The target is a TPR repeat family protein from Orientia tsutsugamushi, and the sequence used may be one domain of it: MNKGVALRKLGQHQEAIKKFNLAIKYQPGFAEAYMNKGDTLKQLGQREKAIKNFELAIKYNPGLIAPYISNFKKARNAIEKVVTWLSI
The binder is an antibody Fv, a VH and VL pair, which began as: VH: QVHLVQSGAEVKEPGSSVTVSCKASGGTFSDYMTSWVRQAPGQGLEWMGGIIPAYGIVTSAQRFQGRVTFTADESTTTVYMDLSSLRSDDTAVYYCARGSEGVGGILRIFFGDPFESWGQGTLVTVSS VL: EIVMTQSPATLSLSSGERATLSCRASRSVSKELAWYQQKPGQAPRLLIYDASNRATGFSARFAGSGSGTEFTLTISSLQSEDSAIYYCQQYMYANHITFGQGTKVEIK

Predicted starting complex, target first:
């Protein structure tokens, strides 16, 4: 793997997190920012922080789960019920 | 640690369907994804998809969409894989597999899992 | 799709030698990489998870390393029972799991 490309990608992840943090600061319910932050943290190996951000993302917008499953339309009501439970 | 026991070998004709069962015991079931992996004779491992029983959440590899169905029975802690429109290149050993008991529930969909537990495998032979 | 490419296809070595198996991902999988050992007629057995963590029941002779796109499995002193096919697997997301094509390890 090209070492210079790897270093650039790491810096890009840290810059992305800064952008997502700023978006969340101005709009604390911005589900997409939490989702993207979670994915970036996961790629950096920060699993616990990624979990917290994914949890917030689905709390604010359960529909963000749709790309990850094959049967979202059938499962929507069950997913939304579980997300409501997490908020408690 | 969850223990997985699969149904027995099947011989099927082209164009038919097969259902393979996978019973879980000794661990969690509902909130964790049970996955399916197949292996054609002399070939490598191929992930097919899986199900999280508690939510009826299904994911399938694109090449099997439209042909594979996953279902679960919570009362017997059993998942089922149904593969339809069988053809000779579907001859394989079909495994069910489970990850460790880490991230459970709906958050599971954001993380894949290494497969710590495997069923014994089910040979499905599709003859002409 | 994340393609996993293993090399070599077959590794034939004498007992006691060091085996080095390579697994390359077509894009970064971070540390979400597992290795499996499979002997004839058996289900695969989890050997390494999270790139470098050894599963219960495997000797310290087995070591995994790497992150991102390049990963290595090393067997420091081959034993006769290590003869098997070894597969790598990436698991970045629950909806996209892929395996390498395998490396067969043979003891001369």
């Amino acid at each position: 793997m090209n070492k210079g490309v790897a270093l650039r990608k790491l810096g890009q992840h840290q810059e992305a997190i800064k952008k997502f943090n700023l978006a969340i600061k101005y709009q604390p319910g911005f589900a997409e920012a939490y989702m993207n932050k979670g994915d970036t943290l996961k790629q950096l190996g920060q699993r616990e922080k990624a979990i917290k951000n994914f949890e917030l993302a689905i709390k604010y917008n359960p529909g963000l789960i749709a790309p990850y499953i094959s049967n979202f339309k059938k499962a929507r009501n069950a997913i939304e019920k579980v997300v409501t439970w997490l908020s408690i | 640690q969850v223990h997985l026991v699969q149904s027995g070998a099947e011989v099927k004709e082209p164009g038919s369907s097969v259902t393979v069962s996978c019973k879980a015991s000794g661990g969690t079931f509902s909130d964790y994804m049970t996955s399916w992996v197949r292996q054609a004779p002399g070939q490598g491992l191929e992930w097919m998809g899986g199900i999280i029983p508690a939510y009826g959440i299904v994911t399938s590899a694109q090449r099997f969409q439209g042909r594979v169905t996953f279902t679960a029975d919570e009362s017997t802690t059993t998942v089922y894989m149904d593969l339809s429109s069988l053809r000779s290149d579907d001859t394989a050993v079909y495994y069910c597999a489970r990850g460790s008991e880490g991230v459970g529930g709906i958050l599971r969909i954001f993380f894949g899992d290494p497969f710590e537990s495997w069923g014994q495998g089910t040979l499905v032979t599709v003859s002409s | 799709e994340i393609v996993m490419t293993q090399s070599p296809a077959t590794l034939s070595l004498s007992s006691g030698e060091r085996a080095t198996l390579s697994c390359r991902a077509s894009r970064s999988v971070s540390k979400e990489l597992a290795w499996y050992q499979q002997k004839p007629g058996q289900a695969p057995r989890l050997l390494i998870y999270d790139a470098s963590n050894r599963a219960t029941g495997f000797s310290a002779r087995f070591a995994g390393s790497g992150s991102g796109t390049e990963f290595t499995l090393t067997i420091s002193s081959l034993q006769s029972e290590d003869s098997a096919i070894y597969y790598c697997q990436q698991y970045m997301y629950a909806n996209h799991i892929t395996f390498g094509q395998g490396t067969k390890v043979e003891i001369k």

Every structure and every outcome below is a structure prediction model's view of the interface, not a laboratory result, so whether any of these designs really binds is unknown. Binder residues carry the prefix H: or L: for heavy or light chain, and numbering runs sequentially along each chain.

The site on the target is mostly helical. Its middle is greasy, lined by M35, I51, F54, I58, I65, Y68, I69 and V82. Around this lie the basic residues K42, R47, K74 and K81, the acidic E55, and a polar stretch at Q43 and G45. In the starting design, the heavy chain's third loop (CDR-H3) covered the greasy middle with H:V103, H:I106, H:L107, H:I109, H:F110 and H:F111. CDR-H2 lay against I69, N71, I79 and V82, while the light chain met the target around K42, Q43 and Y68. This design was the first running best.

The first variant combined H:F110H and H:F111L, both in CDR-H3. H:F110 had packed against the target's M35, F54, I58 and Y68, with its backbone hydrogen-bonded to K42; H:F111 had covered K42, R47, I51 and F54. Predicted affinity decreased sharply, and the starting design was kept. The model gave no dependable placement for either new residue. A likely reason is that histidine is more polar than phenylalanine and leucine lacks its aromatic ring, though the pair cannot be separated.

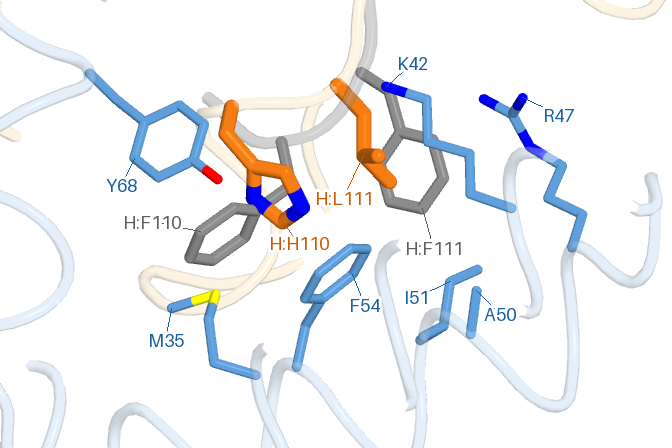
H:F110H and H:F111L laid onto the earlier design's pose, with old side chains gray, new ones orange and target residues, including M35, F54 and Y68, blue. Only one of the repeated predictions is pictured each time, with dashes for its possible hydrogen bonds; the text counts only contacts that most of the models share.

The second variant joined H:I57G in CDR-H2 to H:F111Y. H:I57 had packed on the target's I69 and I79, and H:F111 had the contacts just described. The variant ranked far worse and was dropped. With no trustworthy pose, its contacts could not be read. Glycine has no side chain with which to replace isoleucine's greasy contact, which may explain part of the loss; tyrosine's share is unknown.

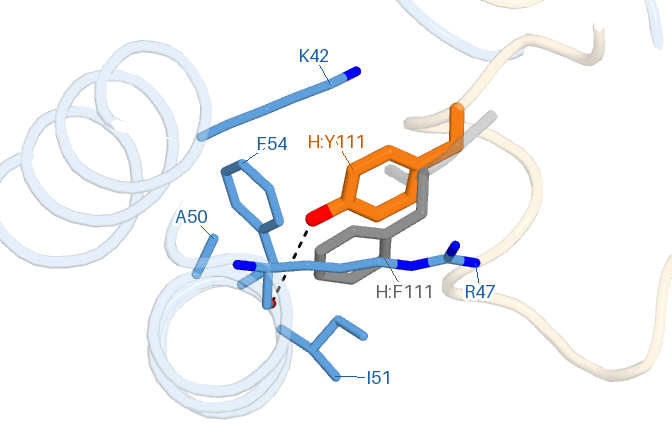
H:F111Y beside the target's K42, R47, A50, I51 and F54.

Next came H:F110L with L:Y93H. The phenylalanine sat among M35, F54, I58 and Y68, and the light-chain tyrosine, in CDR-L3, had hydrogen-bonded to the target's D39. Computed binding went down, though less drastically than in the previous two variants, and the running best stood. The new contacts were too uncertain to interpret. Leucine is greasy but smaller than phenylalanine and not aromatic, so it probably filled the space less well.

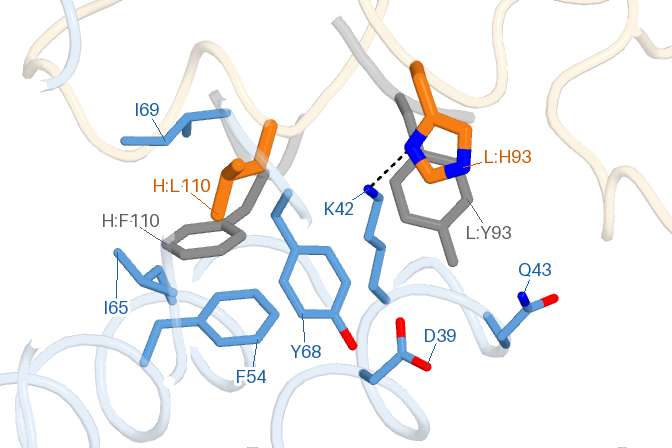
H:F110L and L:Y93H near the target's D39, K42, F54 and Y68.

H:F110L was then paired with L:S30Y. L:S30, in CDR-L1, had packed on Q43 and used its side chain to hydrogen-bond to that residue's backbone. This combination ranked far worse than the running best, which was retained. Neither replacement could be placed with confidence. Tyrosine is much bulkier than serine and may have crowded the polar edge, but H:F110L was again present, so the blame cannot be assigned.

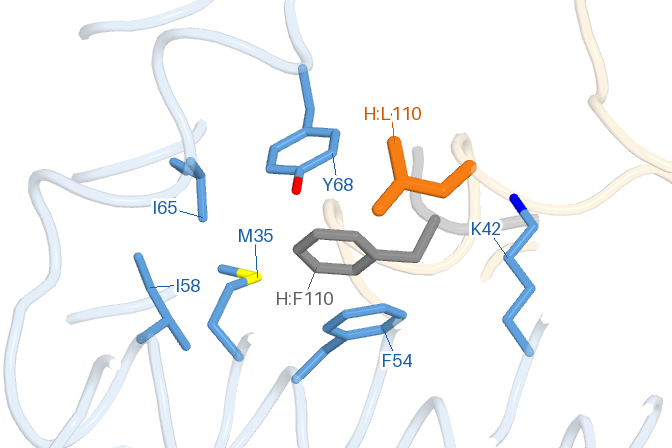
H:F110L against the target's M35, F54, I58, I65 and Y68.

Two light-chain substitutions followed: L:S30T and L:M92F. L:M92, in CDR-L3, had packed on the target's Q43 while its backbone hydrogen-bonded to K42. Predicted affinity increased, and this variant became the running best. L:F92 kept the backbone bond and now packed on both K42 and Q43, whereas L:T30 made only faint contact with them. Elsewhere, L:E32 gained a salt bridge with K42. Phenylalanine's broad aromatic side chain may suit the lysine, but the two changes were not tested apart.

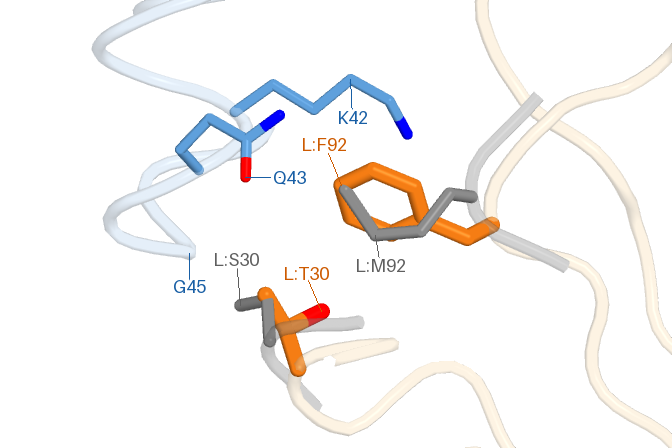
L:M92F and L:S30T beside the target's K42, Q43 and G45.

On this new background, H:G56R was combined with H:I109F. The backbone of H:G56 had hydrogen-bonded to the target's N71, and H:I109 had packed on I65 and I69. The variant was predicted to bind far more weakly and was not carried forward. No reliable pose emerged. Both new side chains are much larger than the old ones, so crowding is a plausible cause.

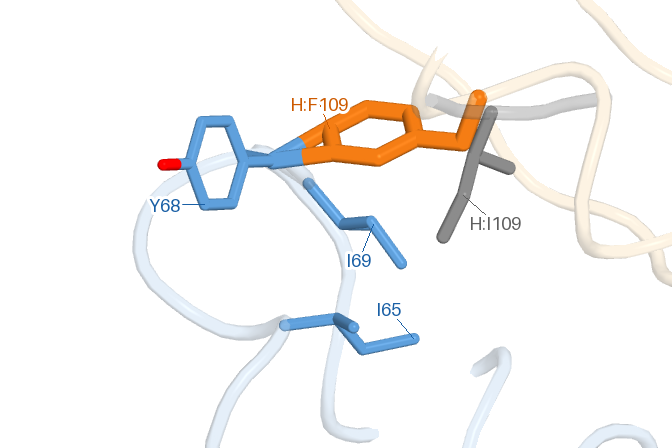
H:I109F near the target's I65, Y68 and I69.

The following variant carried H:V58M and L:F92N. H:V58, in CDR-H2, had made backbone hydrogen bonds to S70 and N71 and packed on N71; L:F92 had its backbone bond to K42 and its packing on K42 and Q43. Predicted binding was essentially unchanged, so the running best stayed in place. H:M58 kept its neighbors. L:N92 kept only the backbone bond, and the L:E32 salt bridge with R47 disappeared, but L:T30 now packed on Q43 and L:Y93 on Y68. These gains may have offset the losses.

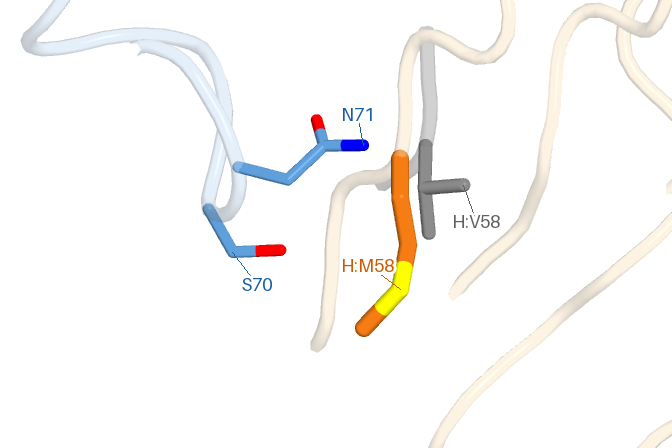
H:V58M next to the target's S70 and N71.

H:I109L and L:E32R were tried together. H:I109 had rested on I65 and I69, and L:E32 had formed salt bridges with the target's K42 and R47. Computed binding dropped steeply, leaving the running best as it was. The new side chains had no dependable positions. Arginine would place positive charge near two positively charged residues, a likely source of repulsion; the effect of leucine at H:109 remains unresolved.

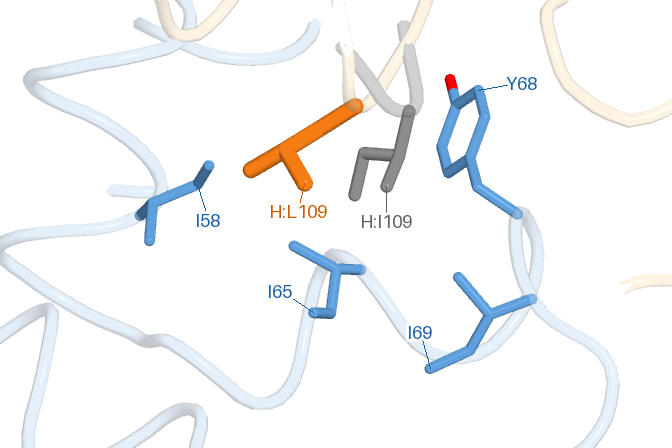
H:I109L laid onto the earlier design's pose, near the target's I58, I65, Y68 and I69.

H:M33R, in CDR-H1, and H:R108L, in CDR-H3, changed two residues with no steady contact to the target. The variant ranked better and became the running best. The new residues did not touch the target steadily either. Around them, the backbone of H:A54 gained a hydrogen bond to K81, H:I106 packed on V82 and L:T30 on G45, while some CDR-H2 contacts with N71, I79 and S70 were lost. The effect may be indirect, but the contacts do not explain it.

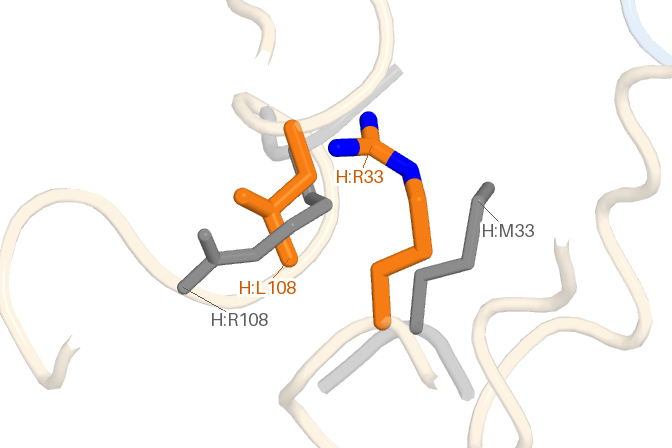
H:M33R and H:R108L, with no target residue close enough to be drawn.

H:A54W and H:F111D came next. H:A54 now had its backbone bond to the target's K81, and H:F111 still packed on K42, R47, I51 and F54. Predicted affinity fell by a large margin, and the variant was set aside. Its pose was too uncertain to show new contacts. Aspartate could in principle attract K42 and R47, but it would also put a charge beside greasy I51 and F54, which is probably costly. The tryptophan's effect is not separable.

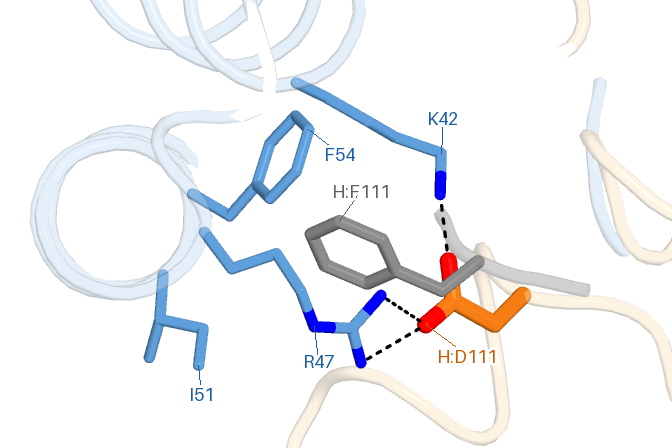
H:F111D facing the target's K42, R47, I51 and F54.

In the next variant, H:V58A accompanied H:F110T. H:V58 now had only a slight contact with Y68, while H:F110 packed on M35, F54 and I58. The pair ranked far worse, and the running best was kept. No confident contacts could be assigned to either replacement. Since H:V58 was doing little, the loss more likely came from H:F110T, where a small, partly polar side chain replaced a large aromatic one; this remains an inference.

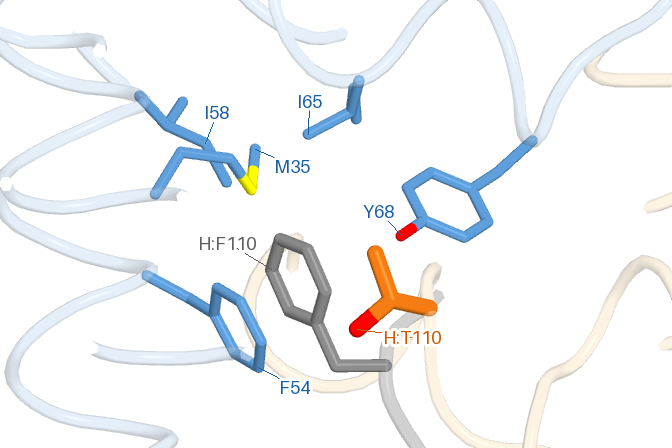
H:F110T among the target's M35, F54, I58, I65 and Y68.

H:I57R was then joined to L:F92Y. H:I57 had packed on Y68 and I69, and L:F92 on K42 and Q43. Predicted binding was much weaker, so neither substitution was kept. H:R57 still packed on Y68 but no longer on I69, and L:Y92 retained only its backbone bond to K42. A new salt bridge from H:D31 to K81 did not rescue the variant. Arginine's charge is probably a poor match for a greasy patch with lysines nearby.

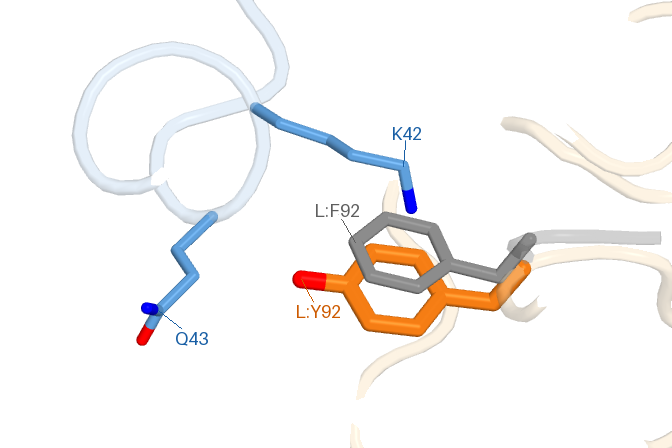
L:F92Y beside the target's K42 and Q43.

H:D31N and H:V103I were introduced together. H:D31, in CDR-H1, had no steady target contact in the running best, and H:V103, in CDR-H3, only grazed R47 and I51. This variant ranked better and was carried forward as the running best. H:N31 still made no steady contact, but H:I103 packed on I51, and L:D50 formed a salt bridge with R47. Isoleucine's slightly larger greasy side chain plausibly filled the space beside I51 better.

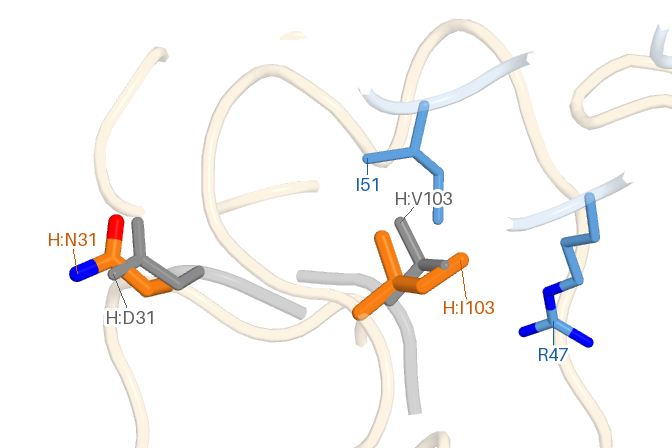
H:V103I and H:D31N, with the target's R47 and I51.

H:F110L returned, this time with L:D50K. H:F110 packed on M35, F54, I58 and Y68, and L:D50, in CDR-L2, held its salt bridge to R47. Computed binding went down greatly, and the running best was unchanged. Here the contacts could be read: H:L110 kept F54 and Y68 but lost M35 and I58, while L:K50 set one positive charge close to another at R47. Lost packing and charge repulsion are both likely contributors.

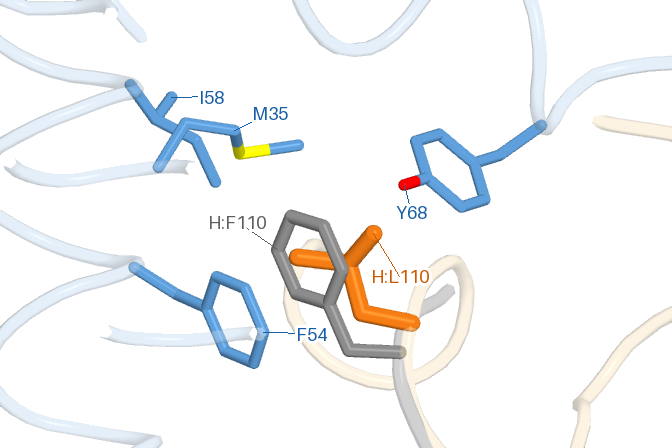
H:F110L near the target's M35, F54, I58 and Y68.

The next pair was H:I103P and L:T30S. H:I103 had packed on I51, and L:T30 on G45. The variant ranked far worse and was discarded. H:P103 made only passing contact with R47 and I51, and L:S30 was similarly loose against K42 and G45. H:F110 no longer packed on Y68, and the salt bridge between L:D50 and R47 was lost. Proline is smaller and more rigid than isoleucine, which may have disturbed the loop.

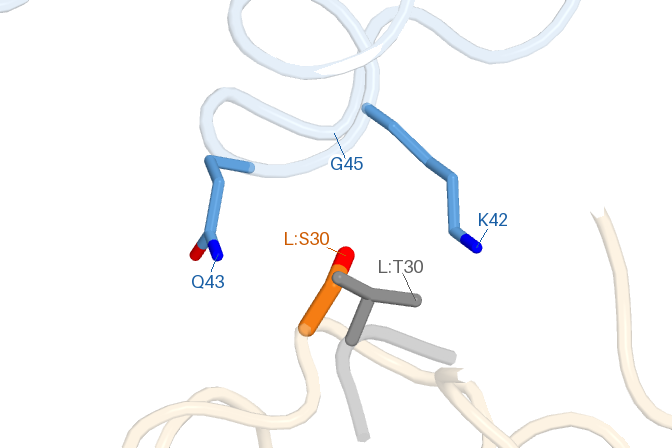
L:T30S near the target's K42, Q43 and G45.

The last variant combined H:I106Y and H:F110V. H:I106 had packed on I65 and V82, and H:F110 on M35, F54, I58 and Y68. Predicted affinity decreased markedly, so the running best stood. The whole pose shifted. H:Y106 reached I58, V82, V83 and L86, but H:V110 kept only F54 and Y68, and H:I103 lost I51. Tyrosine's added contacts apparently did not make up for valine's smaller size at H:110.

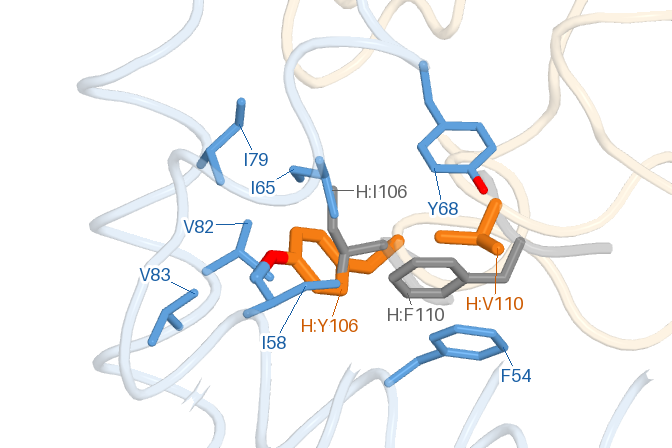
H:I106Y and H:F110V among the target's F54, I58, I65, Y68 and V82.

The overall best was therefore the variant that introduced H:D31N and H:V103I, which also carried L:S30T, L:M92F, H:M33R and H:R108L. It ranked far better than the starting design, with moderate confidence in its predicted interface: VH: QVHLVQSGAEVKEPGSSVTVSCKASGGTFSNYRTSWVRQAPGQGLEWMGGIIPAYGIVTSAQRFQGRVTFTADESTTTVYMDLSSLRSDDTAVYYCARGSEGIGGILLIFFGDPFESWGQGTLVTVSS VL: EIVMTQSPATLSLSSGERATLSCRASRSVTKELAWYQQKPGQAPRLLIYDASNRATGFSARFAGSGSGTEFTLTISSLQSEDSAIYYCQQYFYANHITFGQGTKVEIK

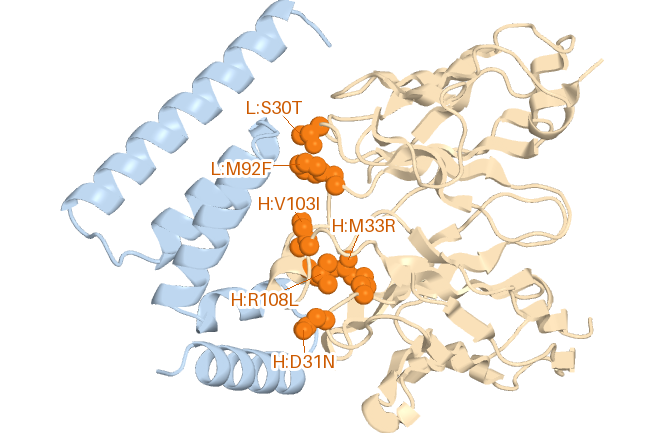
The whole final complex, target pale blue and binder pale orange, with side chains that differ from the start as orange spheres.

The predictions favor a binder that fills the target's greasy middle and puts acidic groups near its basic rim. H:F110 is the clearest anchor: leucine, histidine, threonine and valine all ranked worse there, though always alongside another change. H:F111 likewise appears to need phenylalanine, since leucine, tyrosine and aspartate failed in pairs. Isoleucine is favored at H:57, H:103, H:106 and H:109, where the alternatives tried in its place all accompanied losses.

Near K42 and R47, acidic L:E32 and L:D50 look suitable, and basic replacements are best avoided. At L:92, phenylalanine was part of an improvement, yet asparagine was tolerated in one pairing, so an aromatic residue is helpful at most, not proven necessary. Small L:T30 suits the edge by Q43 and G45. H:31, H:33 and H:108 show that residues without steady target contact can belong to better-ranked variants, for reasons the contacts leave open. Because every variant changed two residues, these remain preferences to test one at a time.